# Mutating a minibinder against an XRE-family helix-turn-helix domain

The surface this binder covers is a patch of helical isoleucine, leucine and phenylalanine side chains, bordered by loops and several acidic residues. It belongs to a DNA-binding transcriptional regulator from Flavobacteriaceae with an XRE-family helix-turn-helix domain. The 93-residue minibinder meets it with its second and third helices.

Target sequence: MFFVDFCSMSRTRKNPIPEIVVLFGKRIKELRLERKMSQMDVGAALGIDRENIRKYEKGLQEPKLSTIIKFAELFEVDFEKLVSNS

Starting binder: QKLSSKKRRKLAKKVIRETKKLLKKLKKAAKEAKDKEIKQRYKNAYEFAKRFYKSLKKSSSDLYLDELQMLKKLVKSALKKLKREIKKAKASQ

In silico complex, binder last:
């Protein structure tokens, strides 16, 4: 038990992902689900591979400005809704 | 070629200015908010706007005119909404 807890604390992350990128991903997932869209549906609508949609939602990839624009346009939301709960 | 036209460069500068204005207002709103949940919402919006602003200053030459027009719409809508929220909070005091 002691060694297991100690070993489980190790981290291998080389470039930390900002908390706001994780929050953005959570909001994009919420907005998608509110509209009853699959990740594939969003990917098709935006011209983005489904795997990249998955990465954005998990906070594993920070989107470019052009990608942020595409999400805002698709979901018809204001800037602040991309990082705040409704 | 992605060389900016005069119209495109003028629009990019406007979007940058409006985003900086939004950033300043969000920072102030976060500092002045007393409700913990409201304060955190403004802090999150501030951090997002700050990253957005830095990316815009670095990469605005990579954006097309229609993308810049959409960014302007998003930023101005956010500013208008924030101003209404500030006014509403003051009226209730």
């Amino acid at each position: 038990m002691f060694f297991v807890d100690f070993c489980s604390m190790s981290r291998t992350r080389k470039n930390p992902i900002p908390e706001i990128v994780v929050l953005f991903g959570k909001r994009i997932k919420e907005l998608r689900l509110e509209r009853k869209m699959s990740q594939m549906d969003v990917g098709a609508a935006l011209g983005i591979d489904r795997e990249n949609i998955r990465k954005y939602e998990k906070g594993l990839q920070e989107p470019k400005l052009s990608t942020i624009i595409k999400f805002a346009e698709l979901f018809e939301v204001d800037f602040e809704k991309l990082v705040s709960n409704s | 070629q992605k060389l900016s036209s005069k119209k495109r460069r003028k629009l990019a500068k406007k979007v940058i200015r409006e985003t900086k204005k939004l950033l300043k207002k969000l920072k102030k709103a976060a500092k002045e908010a007393k409700d913990k949940e409201i304060k955190q919402r403004y802090k999150n919006a501030y951090e997002f706007a700050k990253r957005f602003y830095k990316s815009l200053k670095k990469s605005s030459s990579d954006l097309y005119l229609d993308e810049l027009q959409m960014l302007k719409k998003l930023v101005k809508s956010a500013l208008k909404k924030l101003k209404r929220e500030i006014k509403k909070a003051k009226a209730s005091q």

Nothing here is measured in an assay: the structures and all effects on binding are a model's predictions. Each round mutates the running best binder and is compared with it.

## Round 1: F to L at position 52, E to A at position 67

What happens when helix 2 loses a ring and helix 3 an acid? The predicted effect is positive. L52 keeps the phenylalanine's contacts with target L65 and F79 and adds I68. Binder E67 lay against target I69, whereas alanine only grazes L65. Leucine may fit better, or removing a charge from a nonpolar surface may help; the pair leaves this open. Both mutations enter the running best.

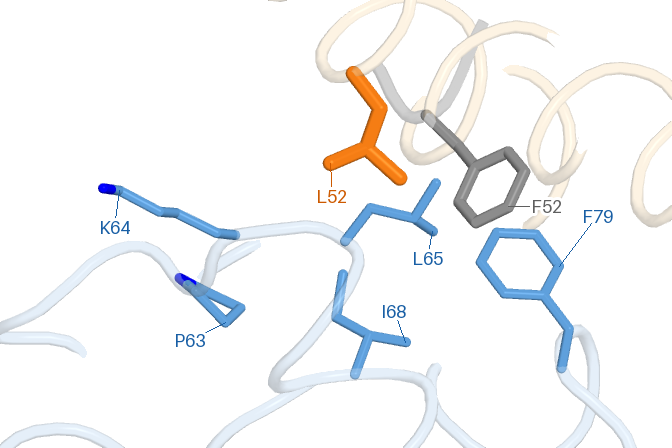
F to L at position 52 near target L65, I68 and F79, with the old side chain gray, the new orange and target residues blue. The close-ups each come from a single predicted structure, whose polar contacts are dashed; the text follows the consensus of the predictions, so the two can differ.

## Round 2: N to V at position 44

How does valine fare in place of this helix 2 asparagine? It is predicted to be severely damaging. Binder N44 touches target I20 and V83 and hydrogen-bonds to the V83 backbone; with valine, no reliable binding arrangement emerges. Valine's side chain cannot make that bond, a plausible cause.

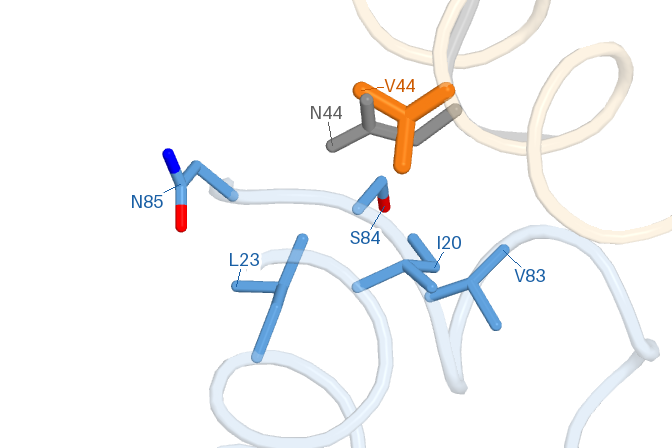
N to V at position 44, near target I20 and V83.

## Round 3: R to F at position 41

What if a ring replaces an arginine on helix 2? The predicted effect is strongly negative. Binder R41 lies along target E80, K81 and S84, and the variant cannot be placed with confidence. This polar edge probably suits a flexible, charged side chain, despite the like charge of target K81.

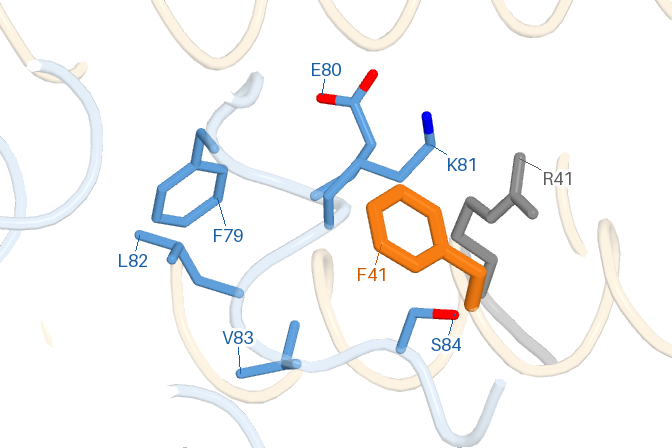
R to F at position 41, overlaid on the earlier pose near target E80, K81 and S84.

## Round 4: A to L at position 49, M to F at position 70

What does more nonpolar bulk on both helices do? It is predicted to be very damaging, leaving no dependable pose. Binder A49 sits against target F79, and binder M70 against target L65 and I69. Either site may lack room for a larger residue.

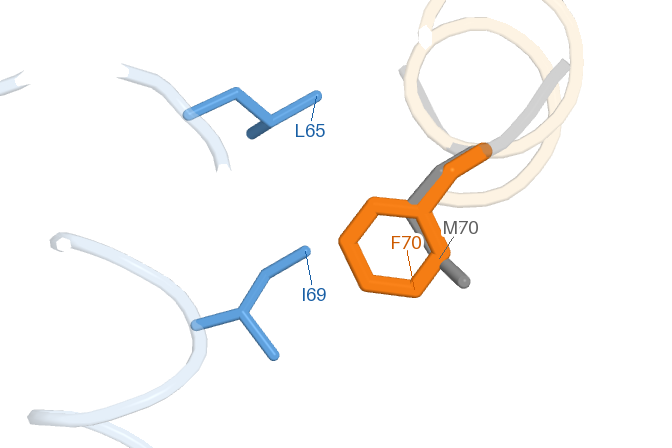
M to F at position 70, overlaid on the earlier pose near target L65 and I69.

## Round 5: E to R at position 47, L to G at position 71

How does a charge reversal on helix 2 combine with a glycine in helix 3? The predicted effect is sharply negative, and the pose becomes uncertain. Binder E47 and L71 only brush target I20 and L65, respectively, so contacts explain little. Glycine may destabilize the helix, though the charge reversal could also matter.

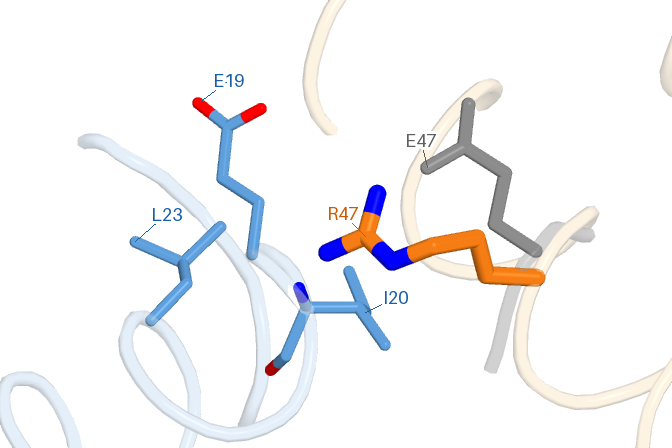
E to R at position 47, overlaid on the earlier pose near target E19, I20 and L23.

## Round 6: F to Y at position 48, L to M at position 52

What comes of a hydroxyl and a longer chain in the middle of helix 2? Together they are predicted to be severely damaging, with no convincing complex. Binder F48 nestles among target I20, F24, P63, I68, F79 and V83, while binder L52 meets target L65, I68 and F79. Burying a hydroxyl there could be costly, but methionine may share the blame.

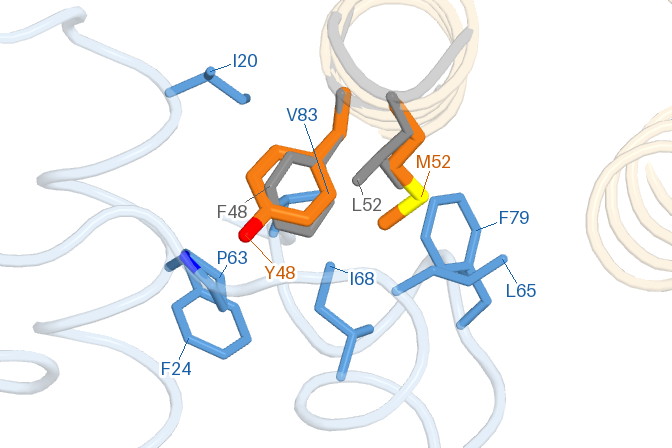
F to Y at position 48 and L to M at position 52, overlaid on the earlier pose near target F24, I68 and F79.

## Round 7: N to T at position 44

How does a small polar substitute fare here? The predicted effect is strongly negative, and the binder has no reliable placement. Threonine can form hydrogen bonds, but its short, branched side chain may not reach the target V83 backbone as asparagine does.

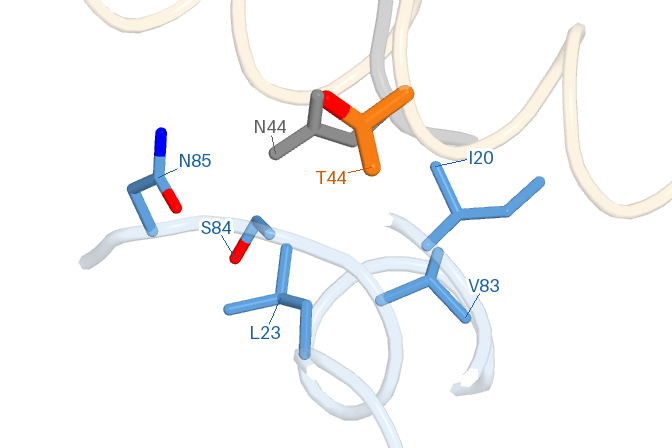
N to T at position 44, near target I20 and V83.

## Round 8: N to M at position 44, A to Y at position 67

What about an unbranched residue at 44 with a ring on helix 3? The pair is predicted to be very damaging and yields no trustworthy pose. Methionine lacks the amide that bonds to target V83, and tyrosine adds bulk where alanine skimmed target L65. Rounds 2 and 7 suggest that losing asparagine could suffice.

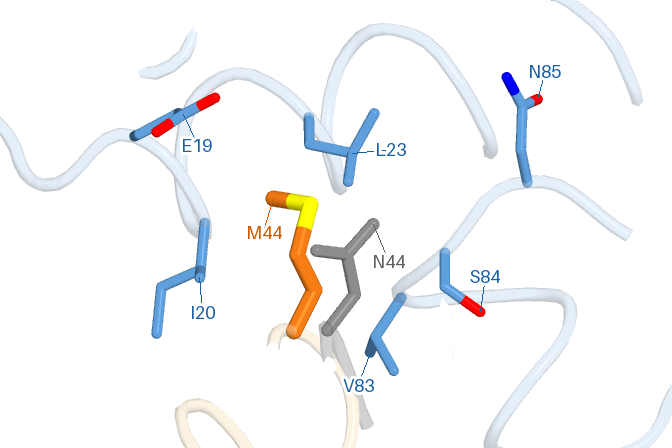
N to M at position 44, near target I20, L23 and V83.

## Round 9: R to Y at position 51, L to Y at position 71

What does a tyrosine on each helix bring? The predicted effect is negative. Binder position 51 trades its salt bridge with target E62 for wider packing over P18, I20, V21 and E62 and a hydrogen bond to the P63 backbone. Binder Y71 reaches target L65, I69 and F79. However, the pose shifts, separating binder Y42 from target E80 and binder A49 from target F79. Those losses may outweigh the gains.

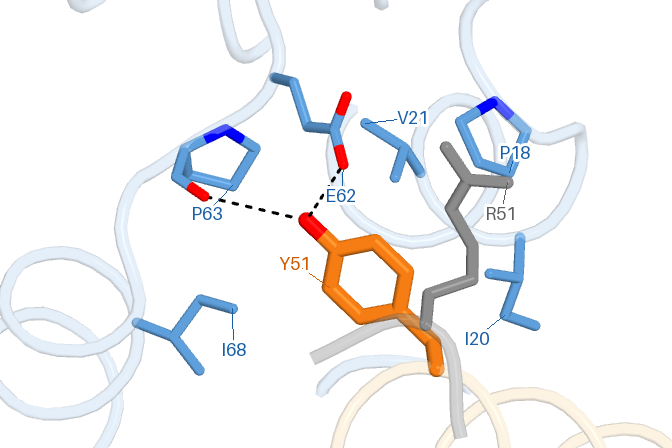
R to Y at position 51, near target P18, V21, E62 and P63.

## Round 10: R to F at position 51

And phenylalanine at this helix 2 site, alone? It is predicted to be advantageous. Arginine touched target P18 and paired with E62; the ring spreads across P18, I20, V21, E62 and P63. Covering this largely nonpolar patch seems worth more than the salt bridge, which suggests round 9 suffered from the hydroxyl or from binder Y71. F51 joins the running best.

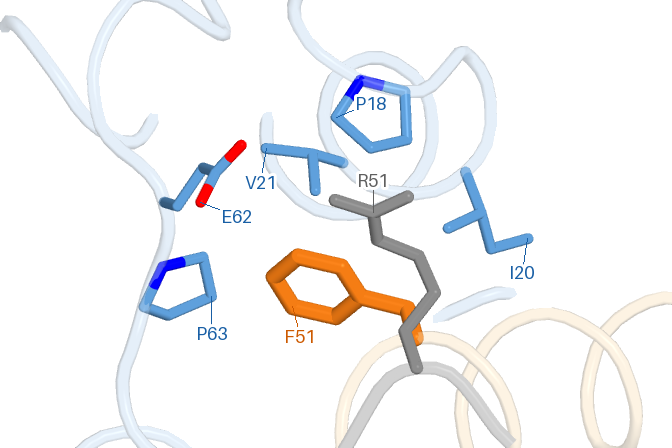
R to F at position 51, near target P18, I20, V21 and E62.

## Round 11: Y to N at position 42

What follows from shortening this helix 2 residue? A strongly negative effect is predicted. Tyrosine rested on target E80, while asparagine finds no lasting partner. Binder R41 also loses its packing with target E80, and binder N44 with target I20 and V83, so the ring may brace this end of the interface.

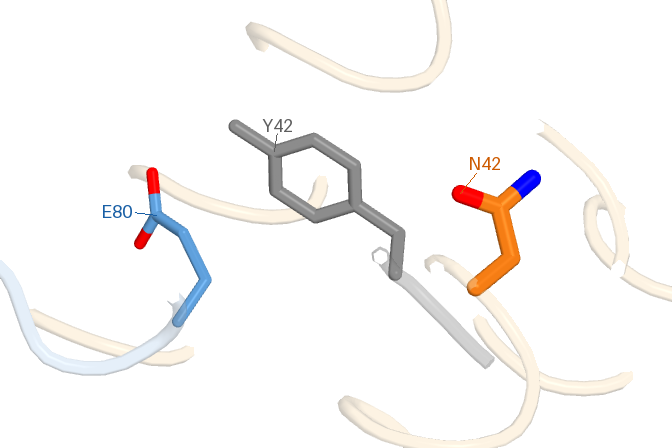
Y to N at position 42, near target E80.

## Round 12: Y to N at position 42, K to Y at position 81

Does adding a tyrosine on helix 3 change that answer? The combination is also predicted to be severely damaging. Binder Y81 touches target E80 but gives up lysine's salt bridges to D78 and E80. Binder N42 again lacks a partner, the pose shifts, and binder N44 loses its bond to target V83.

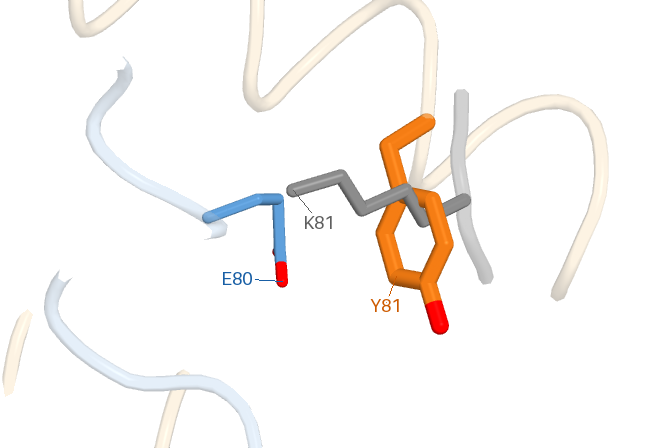
K to Y at position 81 near target E80, with the old binder overlaid on the new pose.

## Round 13: N to E at position 44, K to S at position 81

What if helix 2 gains an acid and helix 3 loses a base? The predicted effect is heavily negative, with no credible pose. Charged glutamate cannot donate a hydrogen bond to the target V83 backbone, and serine cannot form salt bridges with target D78 and E80. Either loss could contribute.

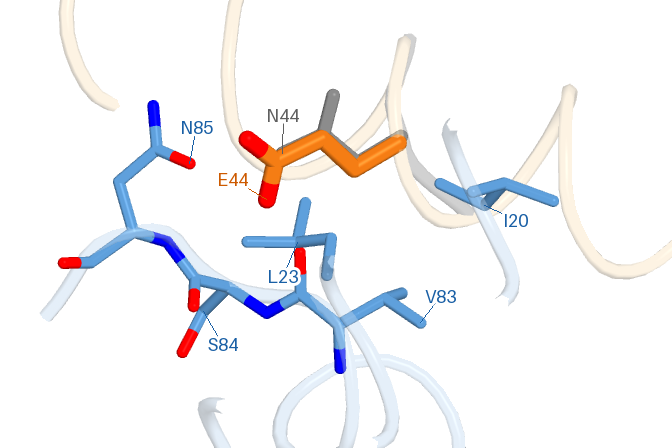
N to E at position 44, overlaid on the earlier pose near target I20, L23 and V83.

## Round 14: E to M at position 47, K to M at position 81

How does methionine serve at these two charged sites? The pair is predicted to be damaging. Binder M47 contacts target I20 just as glutamate did, but binder M81 merely grazes target D78. Losing lysine's salt bridges is the likelier cost, even though binder R41 gains one with target E80.

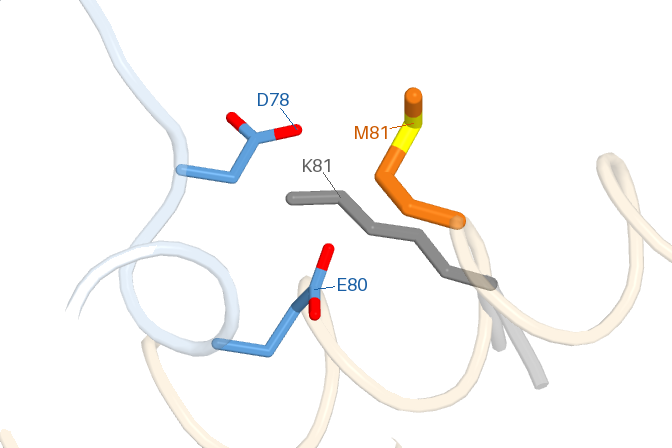
K to M at position 81, near target D78 and E80.

## Round 15: E to M at position 47

What does the helix 2 methionine do alone? It is predicted to be tolerated, with essentially no change, and is not carried forward. Both side chains lie against target I20. This points to the loss of binder K81 as the problem in round 14.

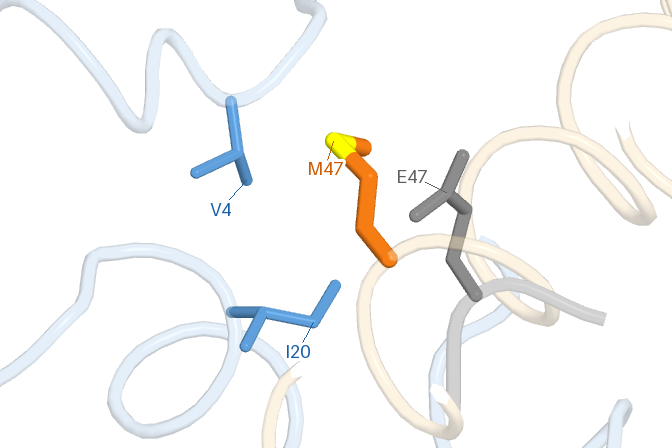
E to M at position 47, near target V4 and I20.

## Round 16: F to L at position 48, L to I at position 74

What results from reshaping a nonpolar residue on each helix? The predicted effect is positive. Binder L48 gives up target F24 but keeps I20, I68, F79 and V83. Binder I74 retains target F79 and adds I69. Elsewhere, binder Y42 gains a hydrogen bond to target E80, and binder A45 meets target F79. The helices may settle more snugly, though neither mutation can be credited alone. Both enter the running best.

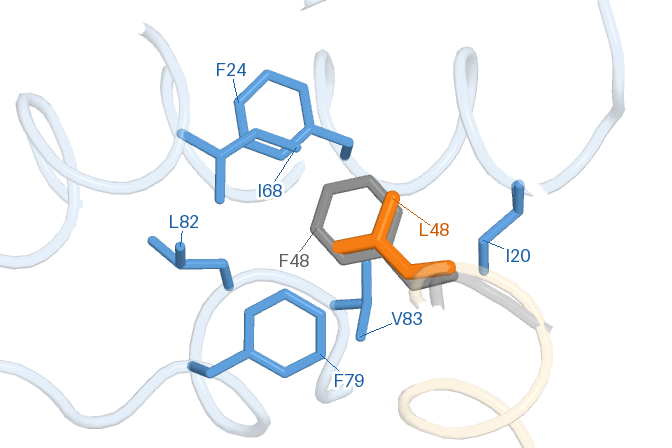
F to L at position 48, near target I20, F24, I68 and F79.

## Round 17: A to E at position 67, A to R at position 78

What happens when two helix 3 alanines become charged? The change is predicted to be very damaging. Where the alanines made only glancing contact, binder E67 meets target I69 and binder R78 forms a salt bridge with target E80. Yet the pose shifts, and binder R41 loses its packing with target E80, K81 and S84. The new arginine may displace the existing one.

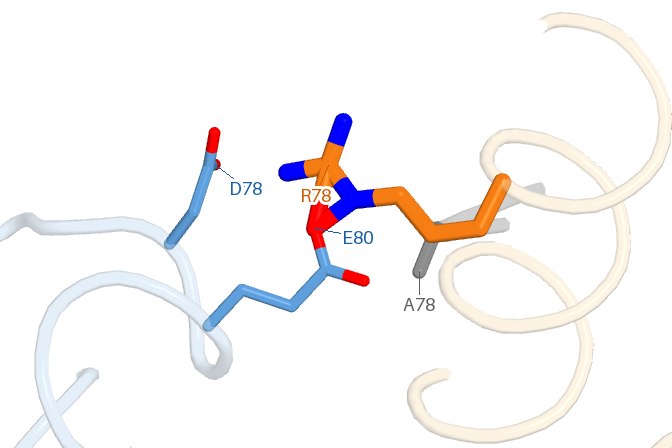
A to R at position 78, near target D78 and E80.

## Round 18: F to N at position 51

How does a small amide compare with the ring? Its predicted effect is negative. Phenylalanine presses on target P18, V21 and E62, whereas asparagine only skims these and I20. It is probably too short and polar to cover the patch.

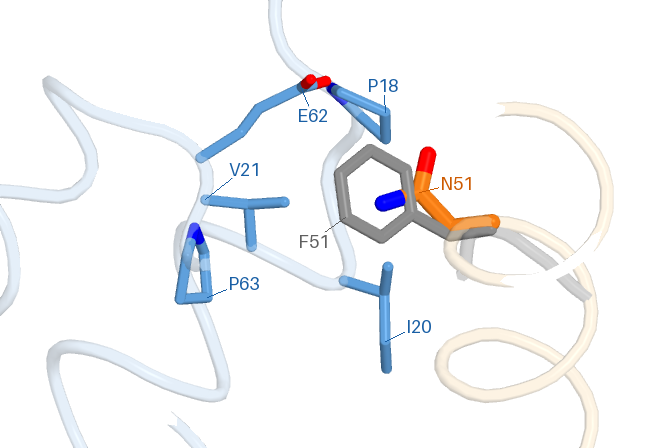
F to N at position 51, near target P18, V21 and E62.

## Round 19: R to M at position 41, A to R at position 78

What if the arginine moves from helix 2 to helix 3? The move is predicted to be severely damaging, and no dependable complex emerges. Binder R41 lay along target E80, K81 and S84, while binder A78 grazed target E80. Removing R41, as in round 3, or crowding position 78 could each be responsible.

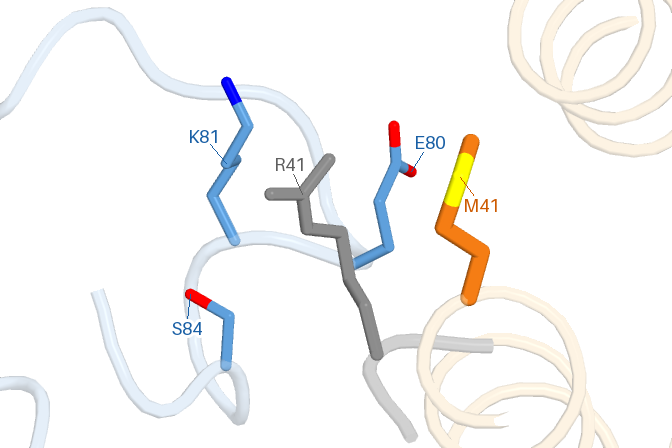
R to M at position 41, overlaid on the earlier pose near target E80, K81 and S84.

## The resulting design

The overall best comes from round 16. It carries F to L at positions 48 and 52, R to F at position 51, E to A at position 67 and L to I at position 74. Relative to the start, their combined predicted effect is strongly positive, and the interface is modelled with confidence.

Final binder: QKLSSKKRRKLAKKVIRETKKLLKKLKKAAKEAKDKEIKQRYKNAYELAKFLYKSLKKSSSDLYLDALQMLKKIVKSALKKLKREIKKAKASQ

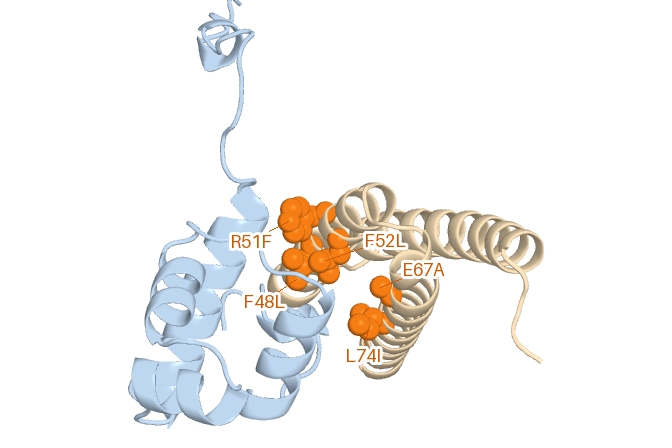
The final complex, with the target pale blue, the binder pale orange and side chains that differ from the start as orange spheres.

## What this target wants from a binder

The predictions favor a nonpolar center of moderate bulk: binder L48 and L52 over target I68 and F79, small A45 and A49 against target F79, and binder M70 and I74 around target I69. Beside it, binder position 51 does best with phenylalanine, covering target P18, V21 and E62.

At the polar edge, they favor keeping binder N44 for its hydrogen bond to the target V83 backbone, binder R41 and Y42 against target E80, and binder K81 paired with target D78 and E80. Binder position 47 accepts either glutamate or methionine.

The predictions argue against replacing N44, putting phenylalanine at 41, or shrinking the rings at 42 and 51 to asparagine. With less certainty, because these mutations came in pairs, they also disfavor a hydroxyl at 48, extra bulk at 49, 70 or 78, and glycine or tyrosine at 71. New contacts alone are a poor guide: every variant that gains some while shifting the pose is predicted to fare worse.